# Fitting a minibinder to a DUF2249 protein from Vibrio tapetis

Let's begin with the surface our binder covers. The target is a DUF2249 domain-containing protein from Vibrio tapetis, and the site is a patch of helices with a pair of loop prolines at one edge. Methionine and leucine supply nonpolar surface, with polar and charged side chains around them. Nothing here comes from the bench: the structures and the effects on binding are all computed.

Here is the target sequence: MDLQQVTSLDVSELEPPQPMQLITAALQKLAIGEVVSVKHRRIPFPLFDMLAGRFDYFCDEITSSHYQIYFWQLKDSKAKALAEHLSLNSRSKDQRDLEKLDLEKLALKKLGNHKSSSEHDK

And here is the starting minibinder, 94 residues long: MKSKVDVDEILEEFTEKFVSVAKDILSKMKNESLESLKKIFRERLTEEAKKLIELVEDEEEKEKVKEELEDKLKEFEVLLVFFVNLALKEKKNQ

Computed backbone of the complex, before any changes:
Amino acid sequence: MDLQQVTSLDVSELEPPQPMQLITAALQKLAIGEVVSVKHRRIPFPLFDMLAGRFDYFCDEITSSHYQIYFWQLKDSKAKALAEHLSLNSRSKDQRDLEKLDLEKLALKKLGNHKSSSEHDK
Amino acid sequence: MKSKVDVDEILEEFTEKFVSVAKDILSKMKNESLESLKKIFRERLTEEAKKLIELVEDEEEKEKVKEELEDKLKEFEVLLVFFVNLALKEKKNQ
């Protein structure tokens, strides 16, 4: 059986109704022990409102336009623990990515200044 | 009343109408086909959208709100279908 424990979706750049189509399709197939992990540019409030009592979930706000959402079956403590683990790993990676971006911005600024200085020498 | 309509309030109210209509449809779901349920859903939410659009005075903002409500309606229909299918799956597992 080649079933994944985690289905990962990135719907952040998709247009309605595609994000909801992909999320609900994944939830339809969600089994005990599995997690659906979603990157989204918005909080899908109507989904959460309707899911009460049918799936568990939590939503991490990374920025005001970037959310990481995890879904699992009710009373599935193993899937919940997996989702919590994924959340912690994702937050640590996001911190390193932000630091890398800052270093890249500094490097690009330094490169631009050096190139400008070289042109001026002429 | 309100001097300017808050688009976020309109979207929130439309979402509340969706939840109410969807729960009503699901609670009365018996012999209706999925296509019939979708038609009833579209008719009811389109009527609610028209009411909400009438609250917007600025024509440019009105067109923007109309586009956002149309996008929401598309997503809401996907949600309705999902919960209909979930209810059918639950019966199969009995």

The binder's third helix runs from the target's Pro16 and Pro17, past Met20, to Arg54 and Phe55. Its first helix lies over the target's Pro46, Asp49 and Met50. Each trial mutates the best design so far, which we'll call the parent sequence.

## The rim near the target's Arg54 and Met50

Our first trial is Ala87Glu, late in the binder's third helix, where alanine makes no lasting contact with the target. The prediction is no real change from the parent sequence. The glutamate forms a salt bridge with the target's Arg54, but the binder's Leu86 loses its contact with that arginine, so we may simply be trading one interaction for another.

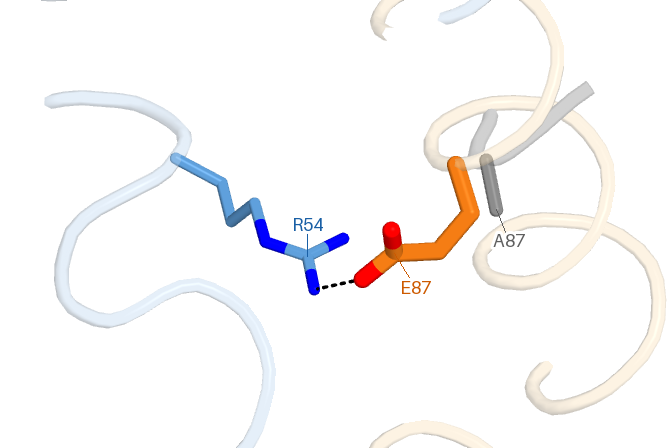
Ala87Glu beside the target's Arg54, with the old side chain gray, the new one orange and target residues blue. Throughout, dashed lines are the polar contacts of just the one model drawn; the text goes by what most predictions agree on, which may be fewer bonds.

Next is Ala22Val/Asn85Gln. Ala22, in the first helix, rests on the target's Met50, while Asn85, in the third, only grazes its Gln28. This binder is expected to roughly match the parent sequence. Valine keeps the Met50 contact and glutamine hydrogen-bonds to Gln28. An exposed hydrogen bond competes with water, which may be why it buys so little.

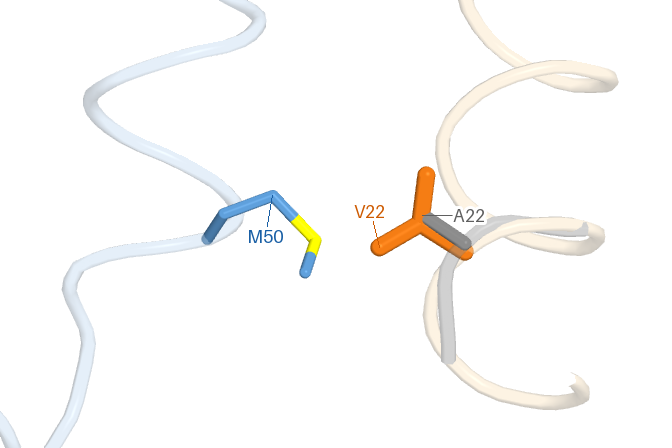
Ala22Val with the target's Met50.

## The central patch and the proline edge

Now take Phe82Tyr/Phe83Asp, in the third helix. Phe82 nestles among the target's Thr24, Leu27, Gln28 and Phe55, and Phe83 covers its Met50, Leu51 and Arg54. Set against the parent sequence, the variant's predicted binding is far inferior. Tyrosine reaches Leu51 but gives up Leu27 and Phe55. Aspartate pairs with Arg54 but leaves Leu51, and the binder's Ala22 and Lys23 come off Met50. Added polarity on a greasy patch is a plausible cause, though we can't divide the blame.

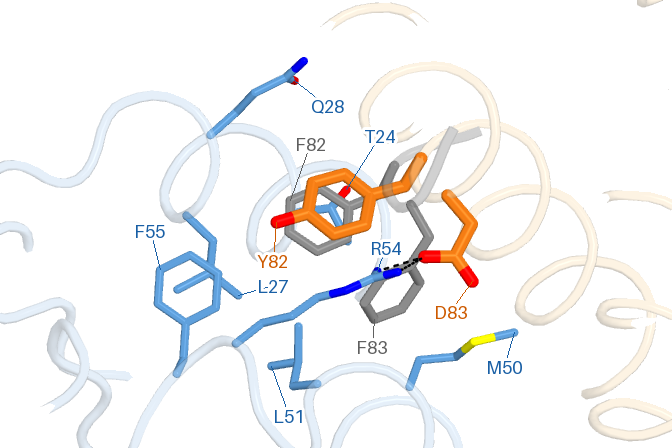
Phe82Tyr/Phe83Asp among the target's Thr24, Leu27, Met50, Leu51, Arg54 and Phe55.

Earlier in that helix, Glu75Asn shortens a side chain lying across the target's Pro16, Pro17 and Met20. This is likely a poorer binder than the parent sequence. Asparagine only skims those residues, and the binder's Asp71 loses Pro16. Glutamate has nonpolar carbons beneath its charge, and its reach seems to matter here.

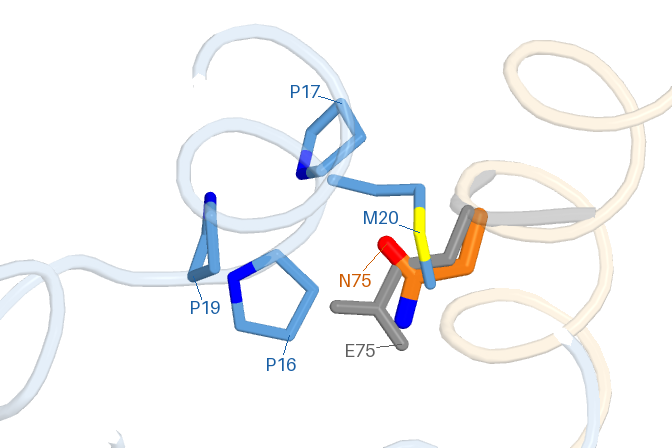
Glu75Asn near the target's Pro16, Pro17 and Met20.

In Leu26Lys/Phe83Leu, we change a first-helix leucine that brushes the target's Met50, along with the ring covering Met50, Leu51 and Arg54. The model says the interface stays about as strong. Yet Leu83 retains only Met50, the binder's Ala22 loses that methionine, and Lys26 puts a positive charge near Arg54. The contacts don't explain this tolerance, but position 83 can apparently do without a ring.

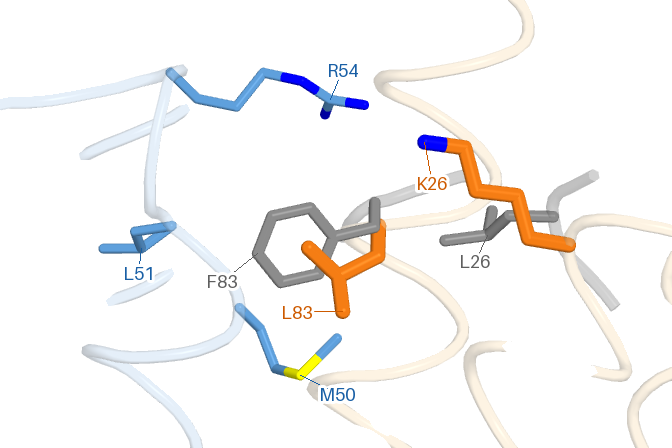
Leu26Lys/Phe83Leu with the target's Met50, Leu51 and Arg54.

Glu75Ile/Phe83Glu alters both the glutamate on the target's prolines and Met20 and the ring over its Met50, Leu51 and Arg54. We get a large predicted regression from the parent sequence. Isoleucine keeps the glutamate's partners, and Glu83 touches Met50 and bridges to Arg54. The binder's Phe82 picks up Leu51, but its first helix loses contacts with Pro46 and Met50. Both variants with an acid at 83 fare badly, which is suggestive, although each carries a second mutation.

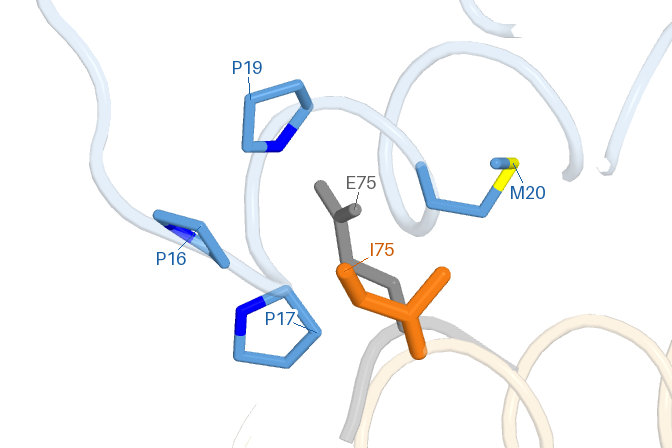
Glu75Ile against the target's Pro16, Pro17 and Met20.

With Phe82Glu, we change only the ring seated among the target's Thr24, Leu27, Gln28 and Phe55. This binder is predicted to underperform the parent sequence by a wide margin. It cannot be placed reliably on the target, so we have no new contacts to read. Presumably a carboxylate is a costly substitute for a sheltered ring.

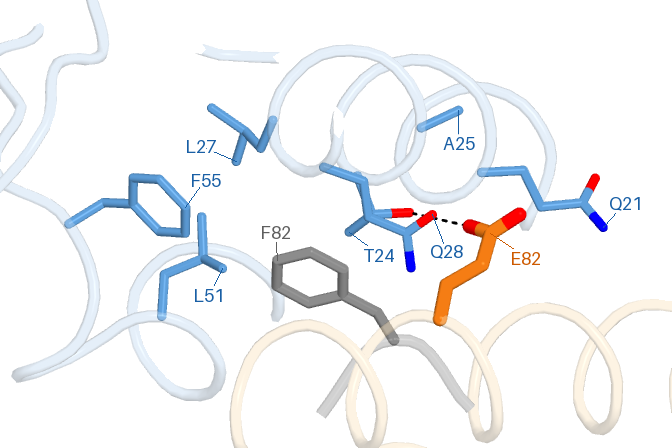
Phe82Glu near the target's Thr24, Leu27, Gln28 and Phe55.

Val19Phe/Phe82Ser replaces that same ring and a first-helix valine touching the target's Asp49. Compared with the parent sequence, computed binding is much weaker. Serine hardly reaches Thr24 and Gln28, and the binder shifts position. Phe19 finds the target's Met20, Pro46 and Met50, while the binder's Thr15 and Phe18 leave Pro46. A new ring elsewhere probably cannot make up for the vacated pocket, though the two mutations are entangled.

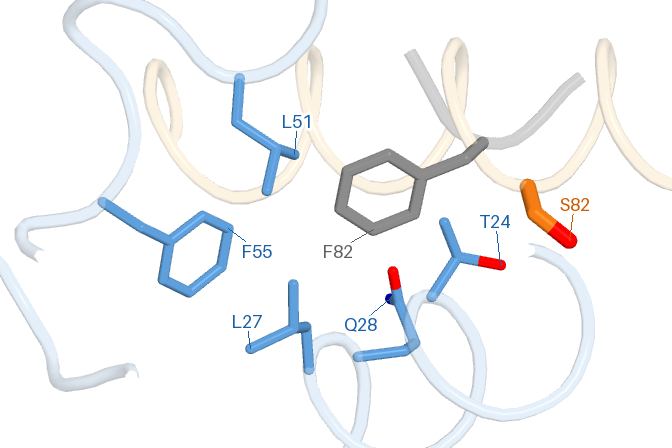
Phe82Ser with the target's Thr24, Leu27, Gln28, Leu51 and Phe55.

Glu75Tyr puts an aromatic side chain where glutamate spans the target's Pro16, Pro17 and Met20. It is likely a far poorer binder than the parent sequence. Tyrosine holds only Met20, the binder's Asp71 and Lys74 lose the prolines, and its Phe18 loses Pro46. The ring may be too bulky to let the helix settle.

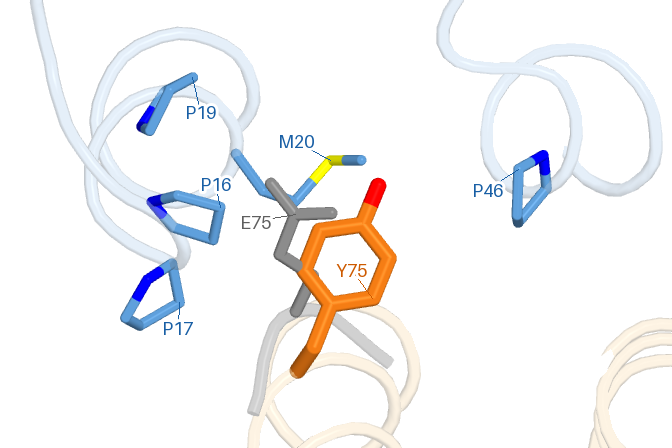
Glu75Tyr near the target's Pro16, Pro17, Met20 and Pro46.

Phe82Lys brings a positive charge to the position surrounded by the target's Thr24, Leu27, Gln28 and Phe55. The model says this greatly weakens the interface, and again it offers no trustworthy arrangement of the complex. Since either charge has this effect, the pocket probably needs nonpolar bulk.

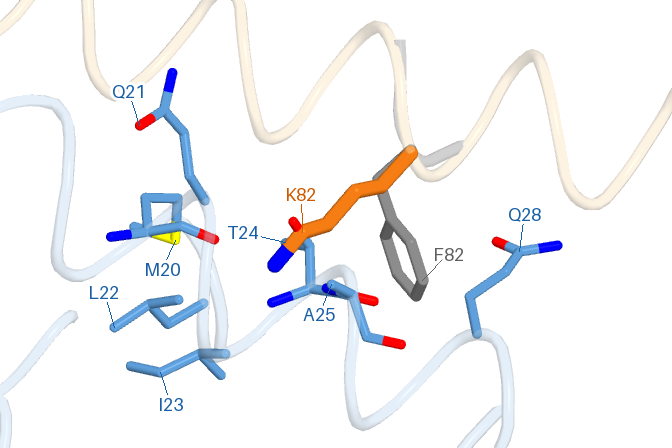
Phe82Lys laid onto the earlier design's pose, near the target's Met20, Gln21, Thr24 and Gln28.

Val78Ala trims a third-helix residue touching the target's Pro17, Met20 and Gln21. The predicted result is a regression from the parent sequence. Alanine reaches only Met20. The binder's Glu75 gains a salt bridge with the target's Arg42, but that apparently doesn't repay the lost packing.

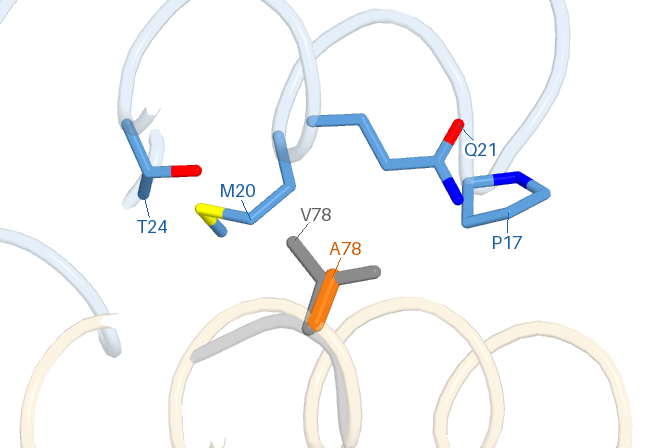
Val78Ala with the target's Pro17, Met20, Gln21 and Thr24.

## Around the target's Asp49, Arg54 and Pro46

Back in the first helix, Val19Lys replaces the valine lying against the target's Asp49. This binder is predicted to outperform the parent sequence. Lysine forms a salt bridge with Asp49 and leans on Pro46, although the binder's Ala22 and Lys23 lose Met50. The chain seems well suited, offering carbons to the proline and a charge to the acid. We carry Val19Lys forward as the new parent sequence.

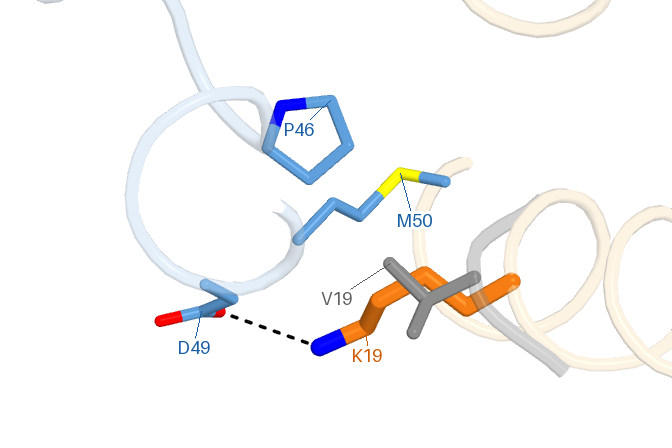
Val19Lys beside the target's Pro46, Asp49 and Met50.

Leu86Met changes a third-helix leucine resting on the target's Arg54. In the calculation, its binding is about indistinguishable from that of the parent sequence. Methionine touches both Arg54 and Phe55, while the binder's Lys89 loses a hydrogen bond to the target's Gln28 backbone. These may cancel, and we keep leucine.

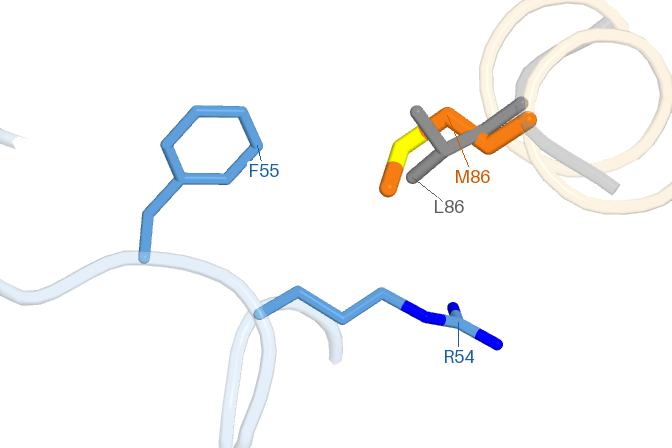
Leu86Met with the target's Arg54 and Phe55.

A turn further along comes Glu90Arg, at a glutamate that forms a salt bridge with the target's Arg54 in the current parent sequence. This is likely a poorer binder. Arginine now sits near arginine, so a reasonable reading is that we have swapped attraction for repulsion.

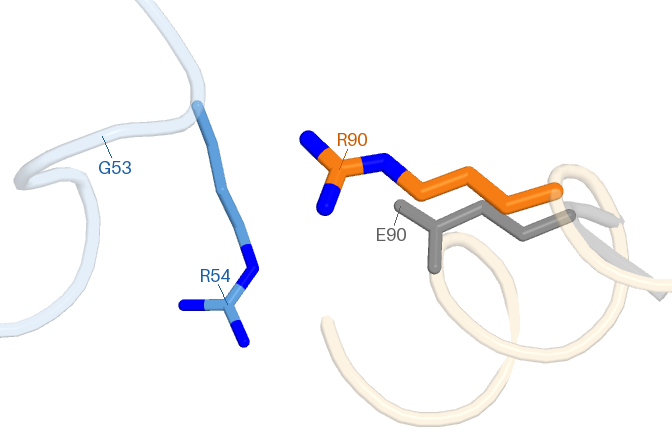
Glu90Arg near the target's Gly53 and Arg54.

Phe18Met replaces a first-helix ring that now covers the target's Pro46 and Met50. The model says the interface weakens. Methionine finds no stable partner on the target, despite extra contacts from the binder's Lys19 and Leu79. Being nonpolar seems insufficient here, and the ring's broad, rigid face may be what counts.

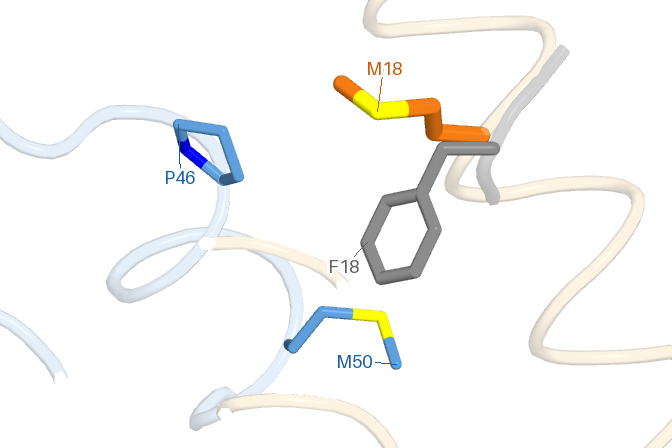
Phe18Met with the target's Pro46 and Met50.

## Along the third helix, over the target's Pro17 and Met20

Glu75Leu/Leu79Val changes the glutamate on the target's prolines and Met20, plus a leucine lying among its Met20, Pro46 and Leu47. The prediction is a steep drop from the parent sequence. Each new side chain keeps only Met20. The binder's Asp71 and Lys74 lose the prolines, and its Thr15 loses Pro46. Both mutations shed packing, and either could be responsible.

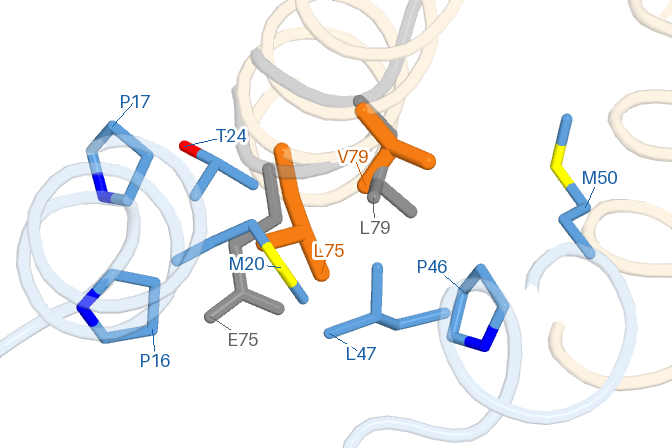
Glu75Leu/Leu79Val among the target's Pro16, Pro17, Met20, Pro46 and Leu47.

Lys74Phe/Glu90Leu replaces a lysine touching the target's Pro17 and the glutamate paired with its Arg54. This binder is expected to fall far short of the parent sequence. Phenylalanine keeps Pro17, but the binder's Asp71 loses Pro16, and leucine scarcely meets Arg54. The missing salt bridge would fit what we saw with Glu90Arg, though Lys74Phe may contribute too.

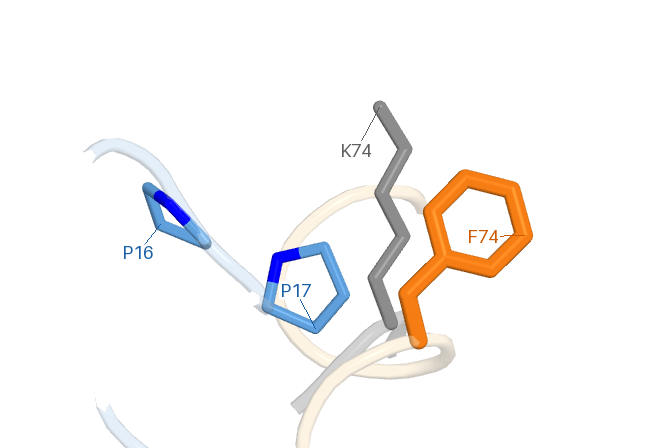
Lys74Phe with the target's Pro16 and Pro17.

In Thr15Asn/Leu79Ile, the first-helix threonine touches the target's Pro46, and the leucine sits among its Met20, Pro46 and Leu47. Set against the parent sequence, predicted binding is superior. Asparagine makes only glancing contact with Pro46, while isoleucine keeps all of leucine's partners and adds Met50. The binder's Lys19 also settles against Asp49, and its Lys89 loses the Gln28 hydrogen bond. A snugger fit at 79 is a tempting explanation, but neither mutation is tested alone. We carry both forward.

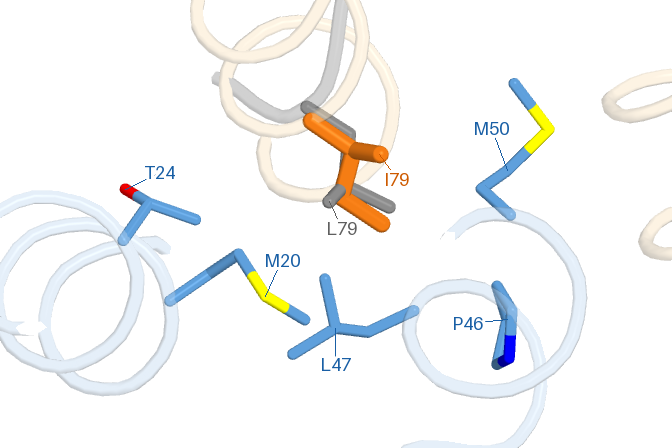
Leu79Ile among the target's Met20, Thr24, Pro46, Leu47 and Met50.

## The whole interface

The best design overall carries Thr15Asn/Val19Lys/Leu79Ile. It is predicted to bind better than the starting design, with a confidently modelled interface.

Here is its sequence: MKSKVDVDEILEEFNEKFKSVAKDILSKMKNESLESLKKIFRERLTEEAKKLIELVEDEEEKEKVKEELEDKLKEFEVILVFFVNLALKEKKNQ

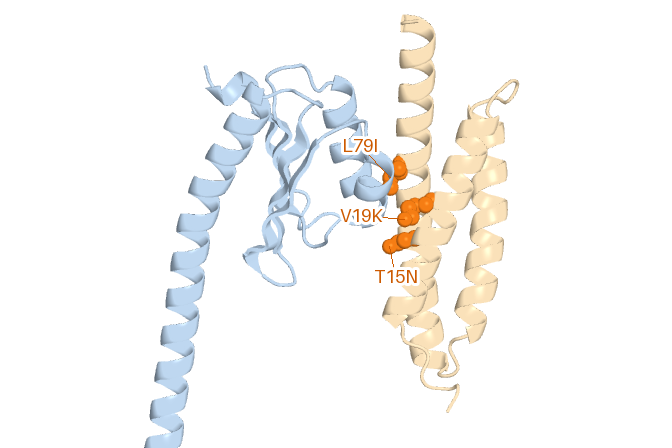
The final complex, with the target pale blue, the binder pale orange and side chains that differ from the start as orange spheres.

So what does this target want? The predictions favor a nonpolar center. That means phenylalanine at binder position 82, against the target's Leu27 and Phe55, and another at 18, over its Pro46 and Met50. Valine does better than alanine at 78. Isoleucine at 79, alongside asparagine at 15, spans the target's Met20, Pro46, Leu47 and Met50. Position 83 appears to suit a nonpolar residue, with phenylalanine retained and leucine tolerated.

Around that center, the predictions favor lysine at binder position 19 for the target's Asp49, and glutamate at 90 for its Arg54. Glutamate also stays at 75, lying across the target's prolines, where every variant with a replacement does worse.

They argue against either charge at 82, arginine at 90, a shorter or aromatic side chain at 75, and probably acids at 83. And across these modelled designs, a new salt bridge is no guarantee of progress, especially when it comes at the cost of central packing.